Refining a minibinder against a nuclear transport factor 2 family protein

The binder covered a stretch of the target's beta sheet, along with a neighboring helix and nearby loops. This surface mixed exposed backbone and hydrophobic side chains with acidic and basic ones. The target was a nuclear transport factor 2 family protein from Flavobacteriaceae, and the binder was a minibinder of 74 residues.

Target sequence: MRTTLILLLVFLQYNSFAQGDTSLSEIEKINRTIFLYIDGTANGEPEKVKQAFHPDFNLYSVTEQDSLQVWRGEDYISKIKIGEKSKRIGRVISIDFEHNTAIAKAEIVIPNFRIFTDYFLLLKYKGSWKIIHKSYTYRDF

Starting binder: MTVAELLAAGRALPKEGKHAASVLWRDAETGELVGLLFYSDEPVTFPRSTTTDETAALDEGLEAAREALERRAQ

Predicted complex (target, then binder):
């Protein structure tokens, strides 16, 4: 009975997708990709961050000395300590997409510390949305 | 209005357009989405957070969501 119920729930979910809204909207898919990044960094899950980004991604910011700072994506991911939790609250401020390309803006609130503002460029190819570029800044509080 | 009522009202809105904004937050500790994506045919953005106090930041989002639903209901 319990195994049958679980299979029925999965089957009912599949049938709902087939009969009505059969897939997540592109907006929902883009939001999911962004939250793979946010959750991956919050919970020490570098595999989620890898899933959210294109393999050749970088992070960009401008220093207080007005210089470009670039973090190579591989280096960034390598610093995520597996299983180490970091409290943070992520909110998507805006998404704008056209066909297979998108821009998005998010806020990452780190309690009692600072609020990051992230700008993402995303592409959809081979069935999934990937972040190819992130530039960011923050506000101290 | 309760958070559950707010989410139900927001989820009844159309999911159409190529722009969206979030008025609430996803809790990174639990993975629970406590929020809404508001869809639009025109560019849209919602107020920025003004505090790093966790409770106050969430209250800002809840109030922004309530106001957005009231505007759309008119």
């Amino acid at each position: 009975m319990r195994t049958t119920l679980i299979l029925l729930l999965v089957f009912l979910q599949y049938n709902s997708f087939a009969q009505g809204d059969t897939s997540l909207s592109e907006i929902e898919k883009i939001n999911r990709t962004i939250f793979l990044y946010i959750d991956g960094t919050a919970n020490g899950e570098p595999e989620k961050v890898k899933q959210a980004f294109h393999p050749d991604f970088n992070l960009y910011s401008v220093t207080e000395q007005d210089s470009l700072q670039v973090w190579r994506g591989e280096d960034y991911i390598s610093k995520i300590k597996i299983g180490e939790k970091s409290k943070r609250i992520g909110r998507v401020i805006s998404i704008d997409f056209e066909h297979n390309t998108a821009i998005a803006k998010a806020e990452i609130v780190i309690p009692n510390f600072r609020i990051f503002t992230d700008y993402f460029l995303l592409l959809k190819y081979k069935g999934s949305w990937k972040i190819i570029h992130k530039s960011y800044t923050y506000r101290d509080f | 209005m309760t958070v559950a009522e707010l989410l139900a009202a927001g989820r009844a809105l159309p999911k159409e357009g190529k722009h969206a904004a979030s008025v609430l937050w996803r809790d990174a500790e639990t993975g629970e989405l406590v929020g809404l994506l508001f869809y639009s045919d025109e560019p849209v953005t919602f107020p920025r957070s003004t505090t790093t106090d966790e409770t106050a930041a969430l209250d800002e989002g809840l109030e922004a969501a309530r106001e957005a639903l009231e505007r759309r209901a008119q």

All structures and outcomes here were computed with a structural model, and none was verified by measurement.

At the start, the binder's first strand paired with the target, K18, A20 and S22 making backbone hydrogen bonds to target F97, I95 and V92. Its second strand lay against the target helix, and a long loop carrying P47, S49 and T52 reached target R91, E107 and P111. Each candidate was built from the best design so far, the incumbent, and compared with it. Replacements always refer to binder residues.

K15→S, E29→D and T45→P, set against the incumbent, gave the incumbent the predicted advantage. The model could no longer place the binder with confidence. K15 had formed a salt bridge with target E28, which serine cannot supply, while E29 had no stable contact and T45 only grazed target I93 and S94. The lost charge pair or a proline-stiffened loop could have been responsible.

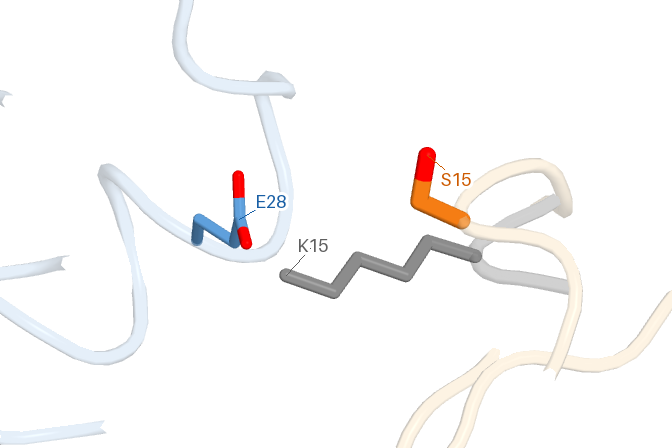
K15→S near target E28, with the old side chain in gray, the new one in orange and the target in blue. Only one of the repeated predictions is pictured each time, with dashes for its possible hydrogen bonds; the description keeps to bonds found in a majority of the models.

Introduced into the starting binder, T50→W was a large predicted setback for binding. T50 had only brushed target F141, and with tryptophan no reliable complex emerged. The bulky ring probably did not fit where this loop met the target, so a light contact need not mean spare room.

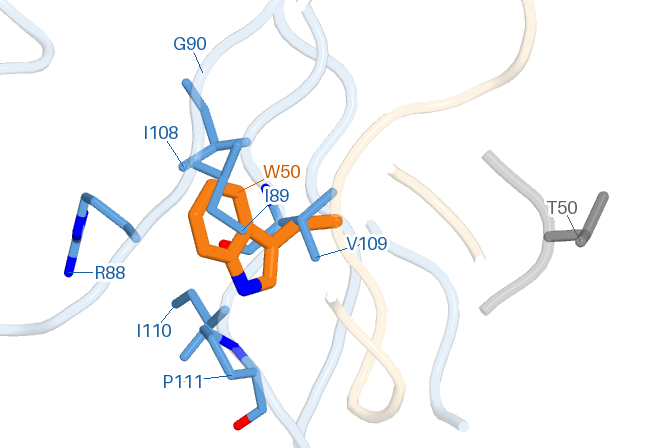
T50→W laid onto the earlier pose, near target I89, G90, V109 and P111.

A20→Q with S22→D probably left the binder holding the target less tightly. Both positions belonged to the paired strand, and A20 also rested against target I27. The candidate had no dependable placement. Glutamine may have crowded I27, and aspartate, which is poorly suited to strands, may have disturbed the pairing.

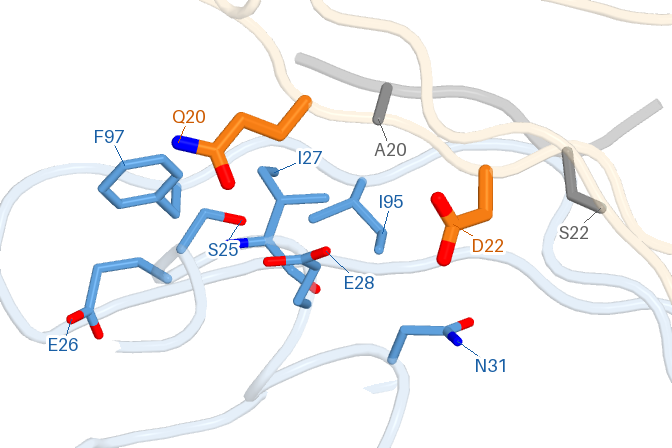
A20→Q and S22→D laid onto the earlier pose, near target I27, N31 and I95.

The model said that E29→A left the interface about as strong as before. The pose shifted, but neither glutamate nor alanine made lasting contact with the target from this loop, consistent with a position that contributed little. The starting design remained the incumbent.

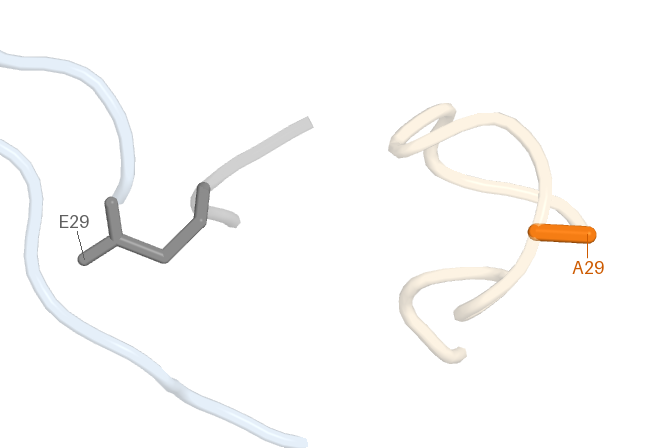
E29→A with the old binder laid onto the new pose and no target residue close enough to draw.

When E54→P was modeled, the complex was stabilized. E54, in the binder's second helix, had formed a salt bridge with target K87 and touched I89. Proline gave up the bridge and lay against both I89 and P111, a nonpolar patch that plausibly suited its ring. The binder shifted, bringing L24, R26 and L33 against target N31, D39 and F35, while S22 and T52 lost their backbone pairing with target V92 and N112. This candidate became the incumbent.

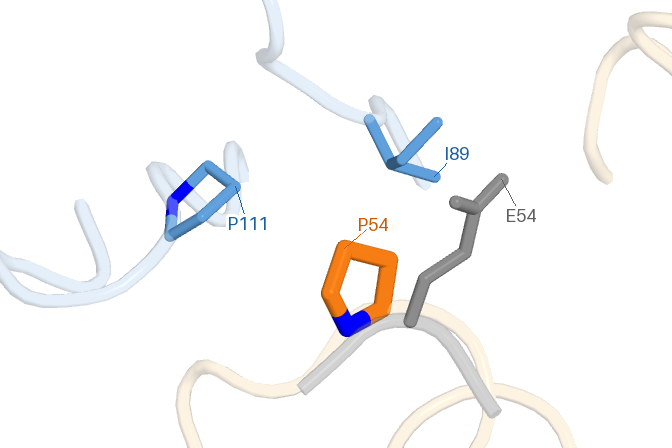
E54→P beside target I89 and P111, with the old binder laid onto the new pose.

A20→R with A57→D, compared with the incumbent, was at a large predicted disadvantage, and no trustworthy pose was found. A20 had sat against target I27, and A57 had skimmed target R91. As with glutamine, a long side chain at position 20 may have obstructed strand pairing, although the aspartate could also have contributed.

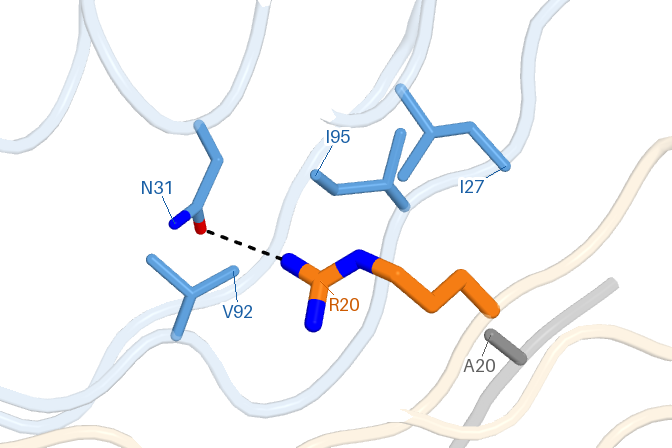
A20→R among target I27, N31, V92 and I95.

In this binder, F46→L with S49→L was predicted to be a neutral change. F46 had scarcely reached target I93, whereas L46 lay against it and paired with its backbone. L49 traded serine's side-chain hydrogen bonds to target R91 and E107 for packing against them, keeping the backbone bonds to E107 and R139. The shifted pose restored the S22 pairing but lost the recent L24, R26 and L33 contacts. Gains and losses may have canceled, and neither replacement was kept.

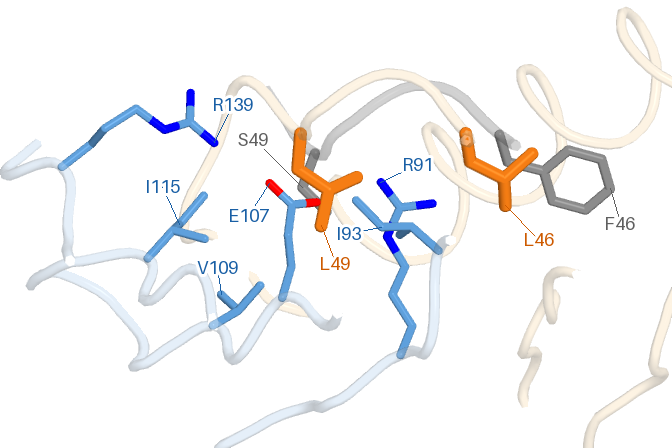
S49→L and F46→L near target R91, I93, E107 and R139.

A20→G, L24→K and S49→L together probably made the binder grip the target more tightly. G20 gave up contact with target I27 but kept the backbone bond to I95. K24 still touched target F35, though no longer N31, and L49 again lay along target R91 and E107. As the pose shifted, A21 met target I93 and S22 paired with V92 again, while the R26 and L33 contacts disappeared. Glycine may have let the strand settle closer, but no single replacement could be credited. All three entered the incumbent.

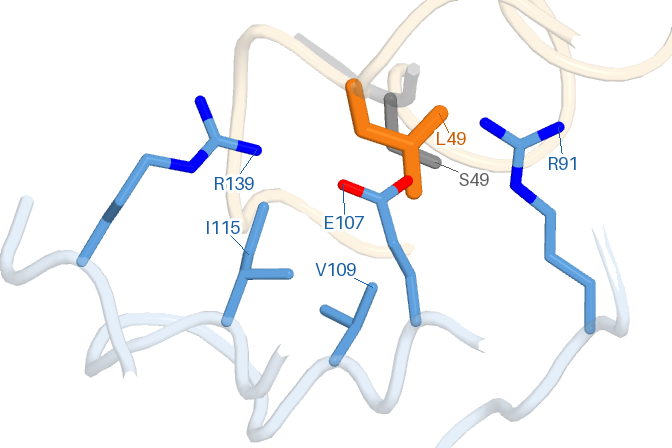
S49→L among target R91, E107, V109, I115 and R139.

The model indicated that K24→R, F46→Y and R48→F weakened the interface. R24 added a salt bridge with target D39, and Y46 kept the hold on target I93 that F46 had by then acquired. F48 removed a positive charge from beside target R139 and touched I93 and E107. These changes looked helpful, but V44 and T45 both lost contact with target S94, perhaps at greater cost.

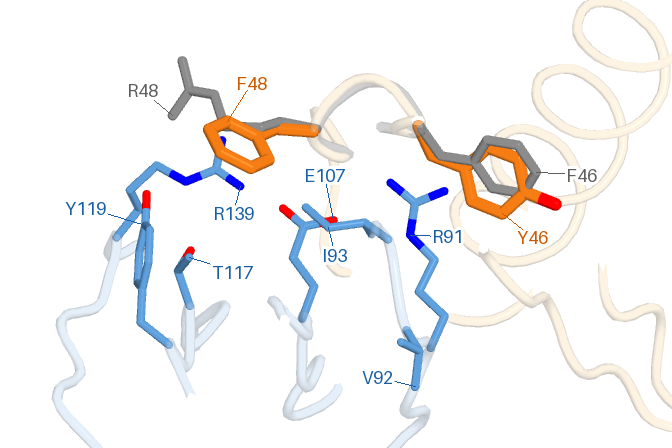
R48→F and F46→Y near target R91, I93, E107 and R139.

When K15→N and F46→Y were modeled, the complex was greatly destabilized. N15 exchanged the salt bridge with target E28 for hydrogen bonds to S25 and E28, and Y46 touched target R91 as well as I93. The binder moved, and A21, S22 and V44 lost contacts with target I93, V92 and S94. This suggested a poorer fit along the sheet, which either replacement could have caused.

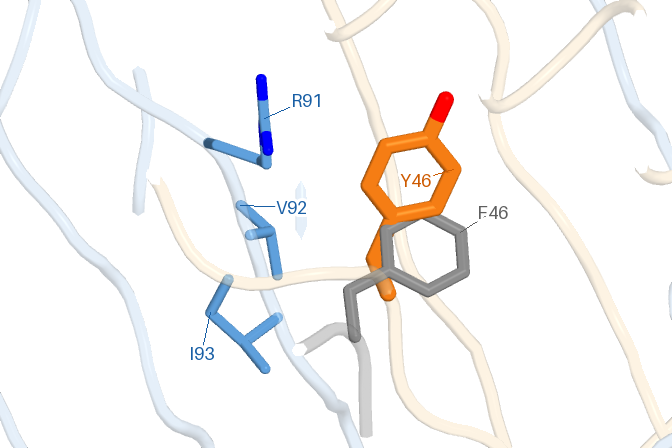
F46→Y beside target R91, V92 and I93.

G35→T with Y39→R, set against the incumbent, gave the candidate a large predicted advantage. Both lay in the binder's second strand. G35 had made no lasting contact, and T35 only grazed target N31. Y39 had touched target I27 and E28 and hydrogen-bonded to E28, whereas R39 kept only I27. Binder K15 moved from target E28 to S23 and S25, T45 gained target I93, and S22 lost a hydrogen bond to the backbone of target V92. These contacts did not explain so large a gain. Threonine may have steadied the strand, or arginine may have suited the acidic surroundings. Both replacements were carried forward.

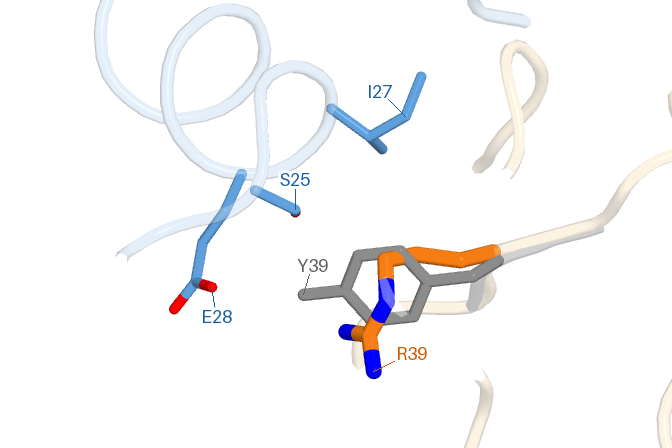
Y39→R near target S25, I27 and E28.

Introduced into the new incumbent, F38→W with F46→I was a severe predicted setback. Position 38, in the second strand, only brushed target I27 with either ring. I46 kept the contacts with target I93 and added R91, but binder R48 came near the like-charged target K105. Binder A21 lost target I93, and K24 lost a salt bridge that it made with target D39 in the incumbent. The loop may have been seated less well.

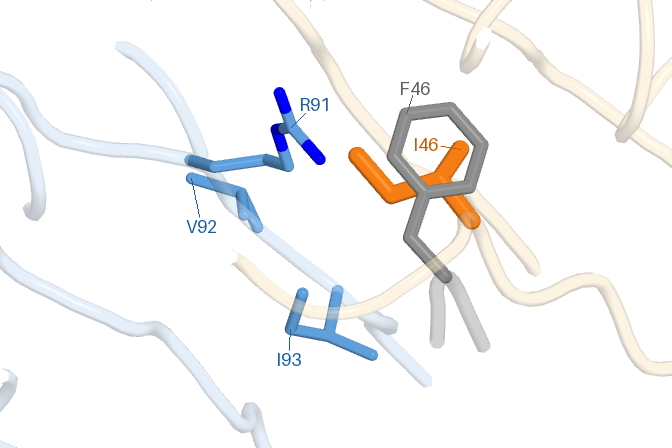
F46→I beside target R91, V92 and I93.

G10→A, T45→S and F46→L probably left the binder attached far less tightly. Position 10, in the first helix, stayed clear of the target, and L46 preserved the contacts with target I93. S45, lacking threonine's methyl group, hardly reached target I93 and S94. Binder K15, K18 and A21 also lost packing, despite gains at T52 and L58. Since leucine at 46 had earlier appeared in a neutral candidate, it could not simply take the blame.

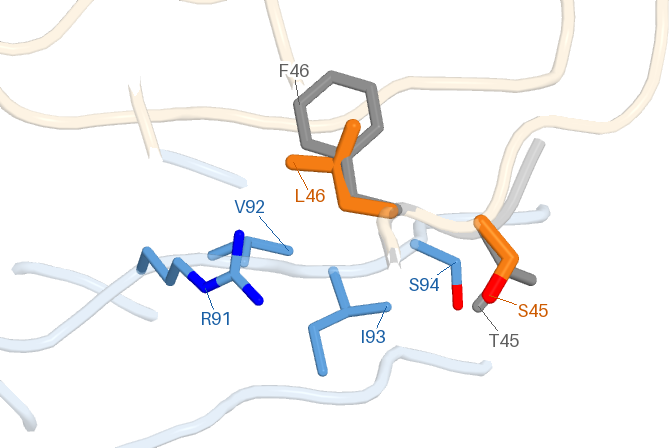
F46→L and T45→S near target R91, V92, I93 and S94.

According to the model, H19→V with F46→Y greatly weakened the interface. Valine touched target D96 as histidine had, though it offered the acid no polar partner. Y46 lost both packing and backbone pairing with target I93 and lay against R91 instead, while binder K15 and A21 also lost contacts. Every candidate containing this tyrosine had fared worse, but always in company with other replacements.

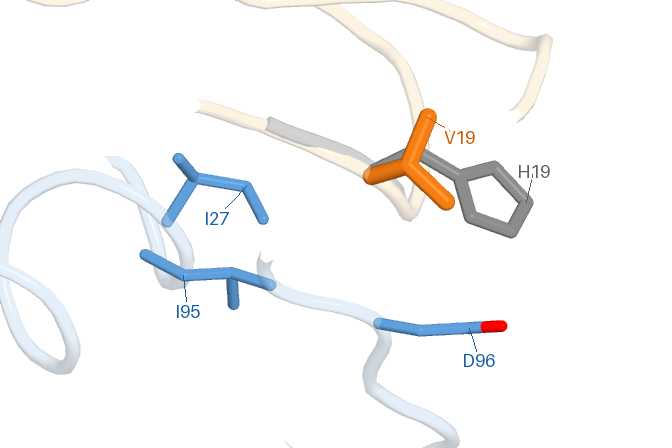
H19→V near target I27, I95 and D96.

When F46→I was modeled alone, the complex was strongly destabilized. Isoleucine kept the backbone bond to target I93, but its side chain rested against R91 instead. In the shifted pose, binder A21 and V44 lost target I93 and S94, and R48 again approached target K105. This replacement could thus account for the earlier setback with F38→W. A side chain that branches close to the backbone apparently could not stand in for the flat ring, however hydrophobic it was.

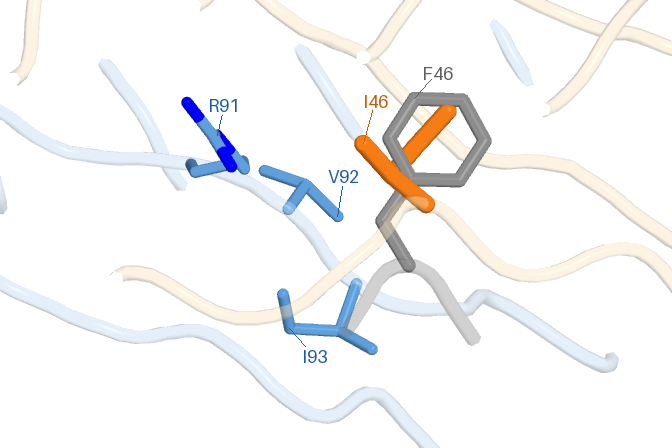
F46→I near target R91, V92 and I93, with the old binder laid onto the new pose.

G17→A with A21→V, compared with the incumbent, left the incumbent far ahead in predicted binding. A17, just before the first strand, grazed target I27 and F97 as glycine had, and V21 still touched target I93. Binder S22, T35 and T52 gained contacts, but V44, T45 and T52 lost others with target S94, I93 and P111. Valine may have displaced the loop that shared I93, or alanine may have strained the turn.

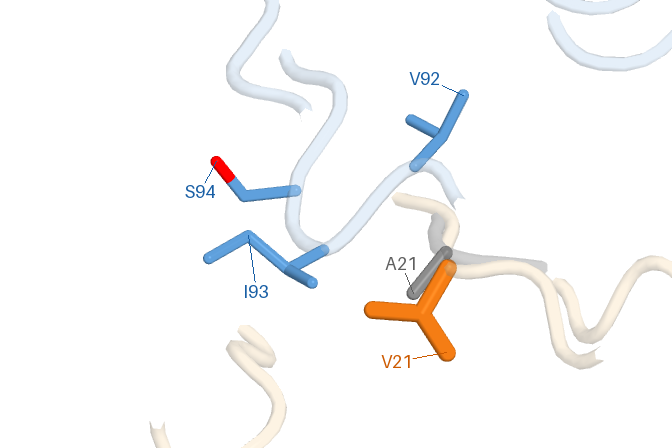
A21→V beside target V92, I93 and S94.

Placed in this binder, K18→I, L37→F and T45→Q were a major predicted setback, and the model found no convincing arrangement of the complex. K18 had paired with target F97 and formed a salt bridge with E98, L37 had nestled against target I27, E28 and N31, and T45 had covered target I93 and S94. Removing the charge or enlarging either of the other side chains could have been responsible.

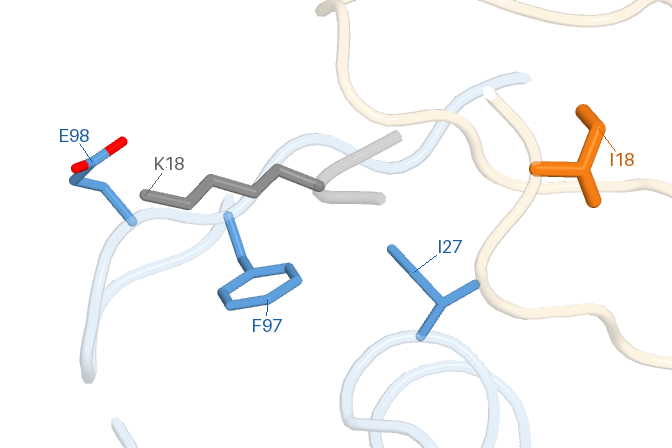
K18→I laid onto the earlier pose, near target I27, F97 and E98.

The best design overall was the candidate that introduced G35→T and Y39→R, which also carried E54→P, A20→G, L24→K and S49→L. Its interface was modeled with confidence, and its predicted binding was far better than that of the starting design.

Final binder: MTVAELLAAGRALPKEGKHGASVKWRDAETGELVTLLFRSDEPVTFPRLTTTDPTAALDEGLEAAREALERRAQ

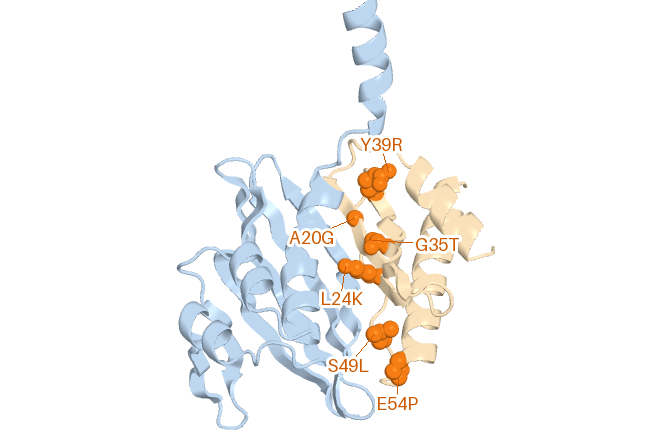
The final complex, with the target in pale blue, the binder in pale orange and the side chains that differ from the start as orange spheres.

Taken together, the predictions favored a binder that paired its backbone with the target's sheet, through K18, G20 and S22 to target F97, I95 and V92, and through F46 to target I93. They favored small side chains at binder positions 20 and 21, with threonine at 45 and phenylalanine at 46 sharing target I93. Proline at 54 suited target I89 and P111, T52 covered the patch around target I115 and F141, and leucine at 49 was accommodated along target R91 and E107. The preferred design placed lysines at 18 and 24 opposite target E98 and D39, leucine at 37 against the target helix, and the combination of T35 and R39 in the second strand.

The clearest replacements to avoid were tryptophan at 50 and isoleucine at 46, each unfavorable on its own. Long side chains at 20, tyrosine at 46 and replacements of T45 were also disfavored, though only tested in combinations. A new salt bridge or hydrophobic contact generally did not pay off in the predictions when the binder's contacts around target I93 and S94 loosened.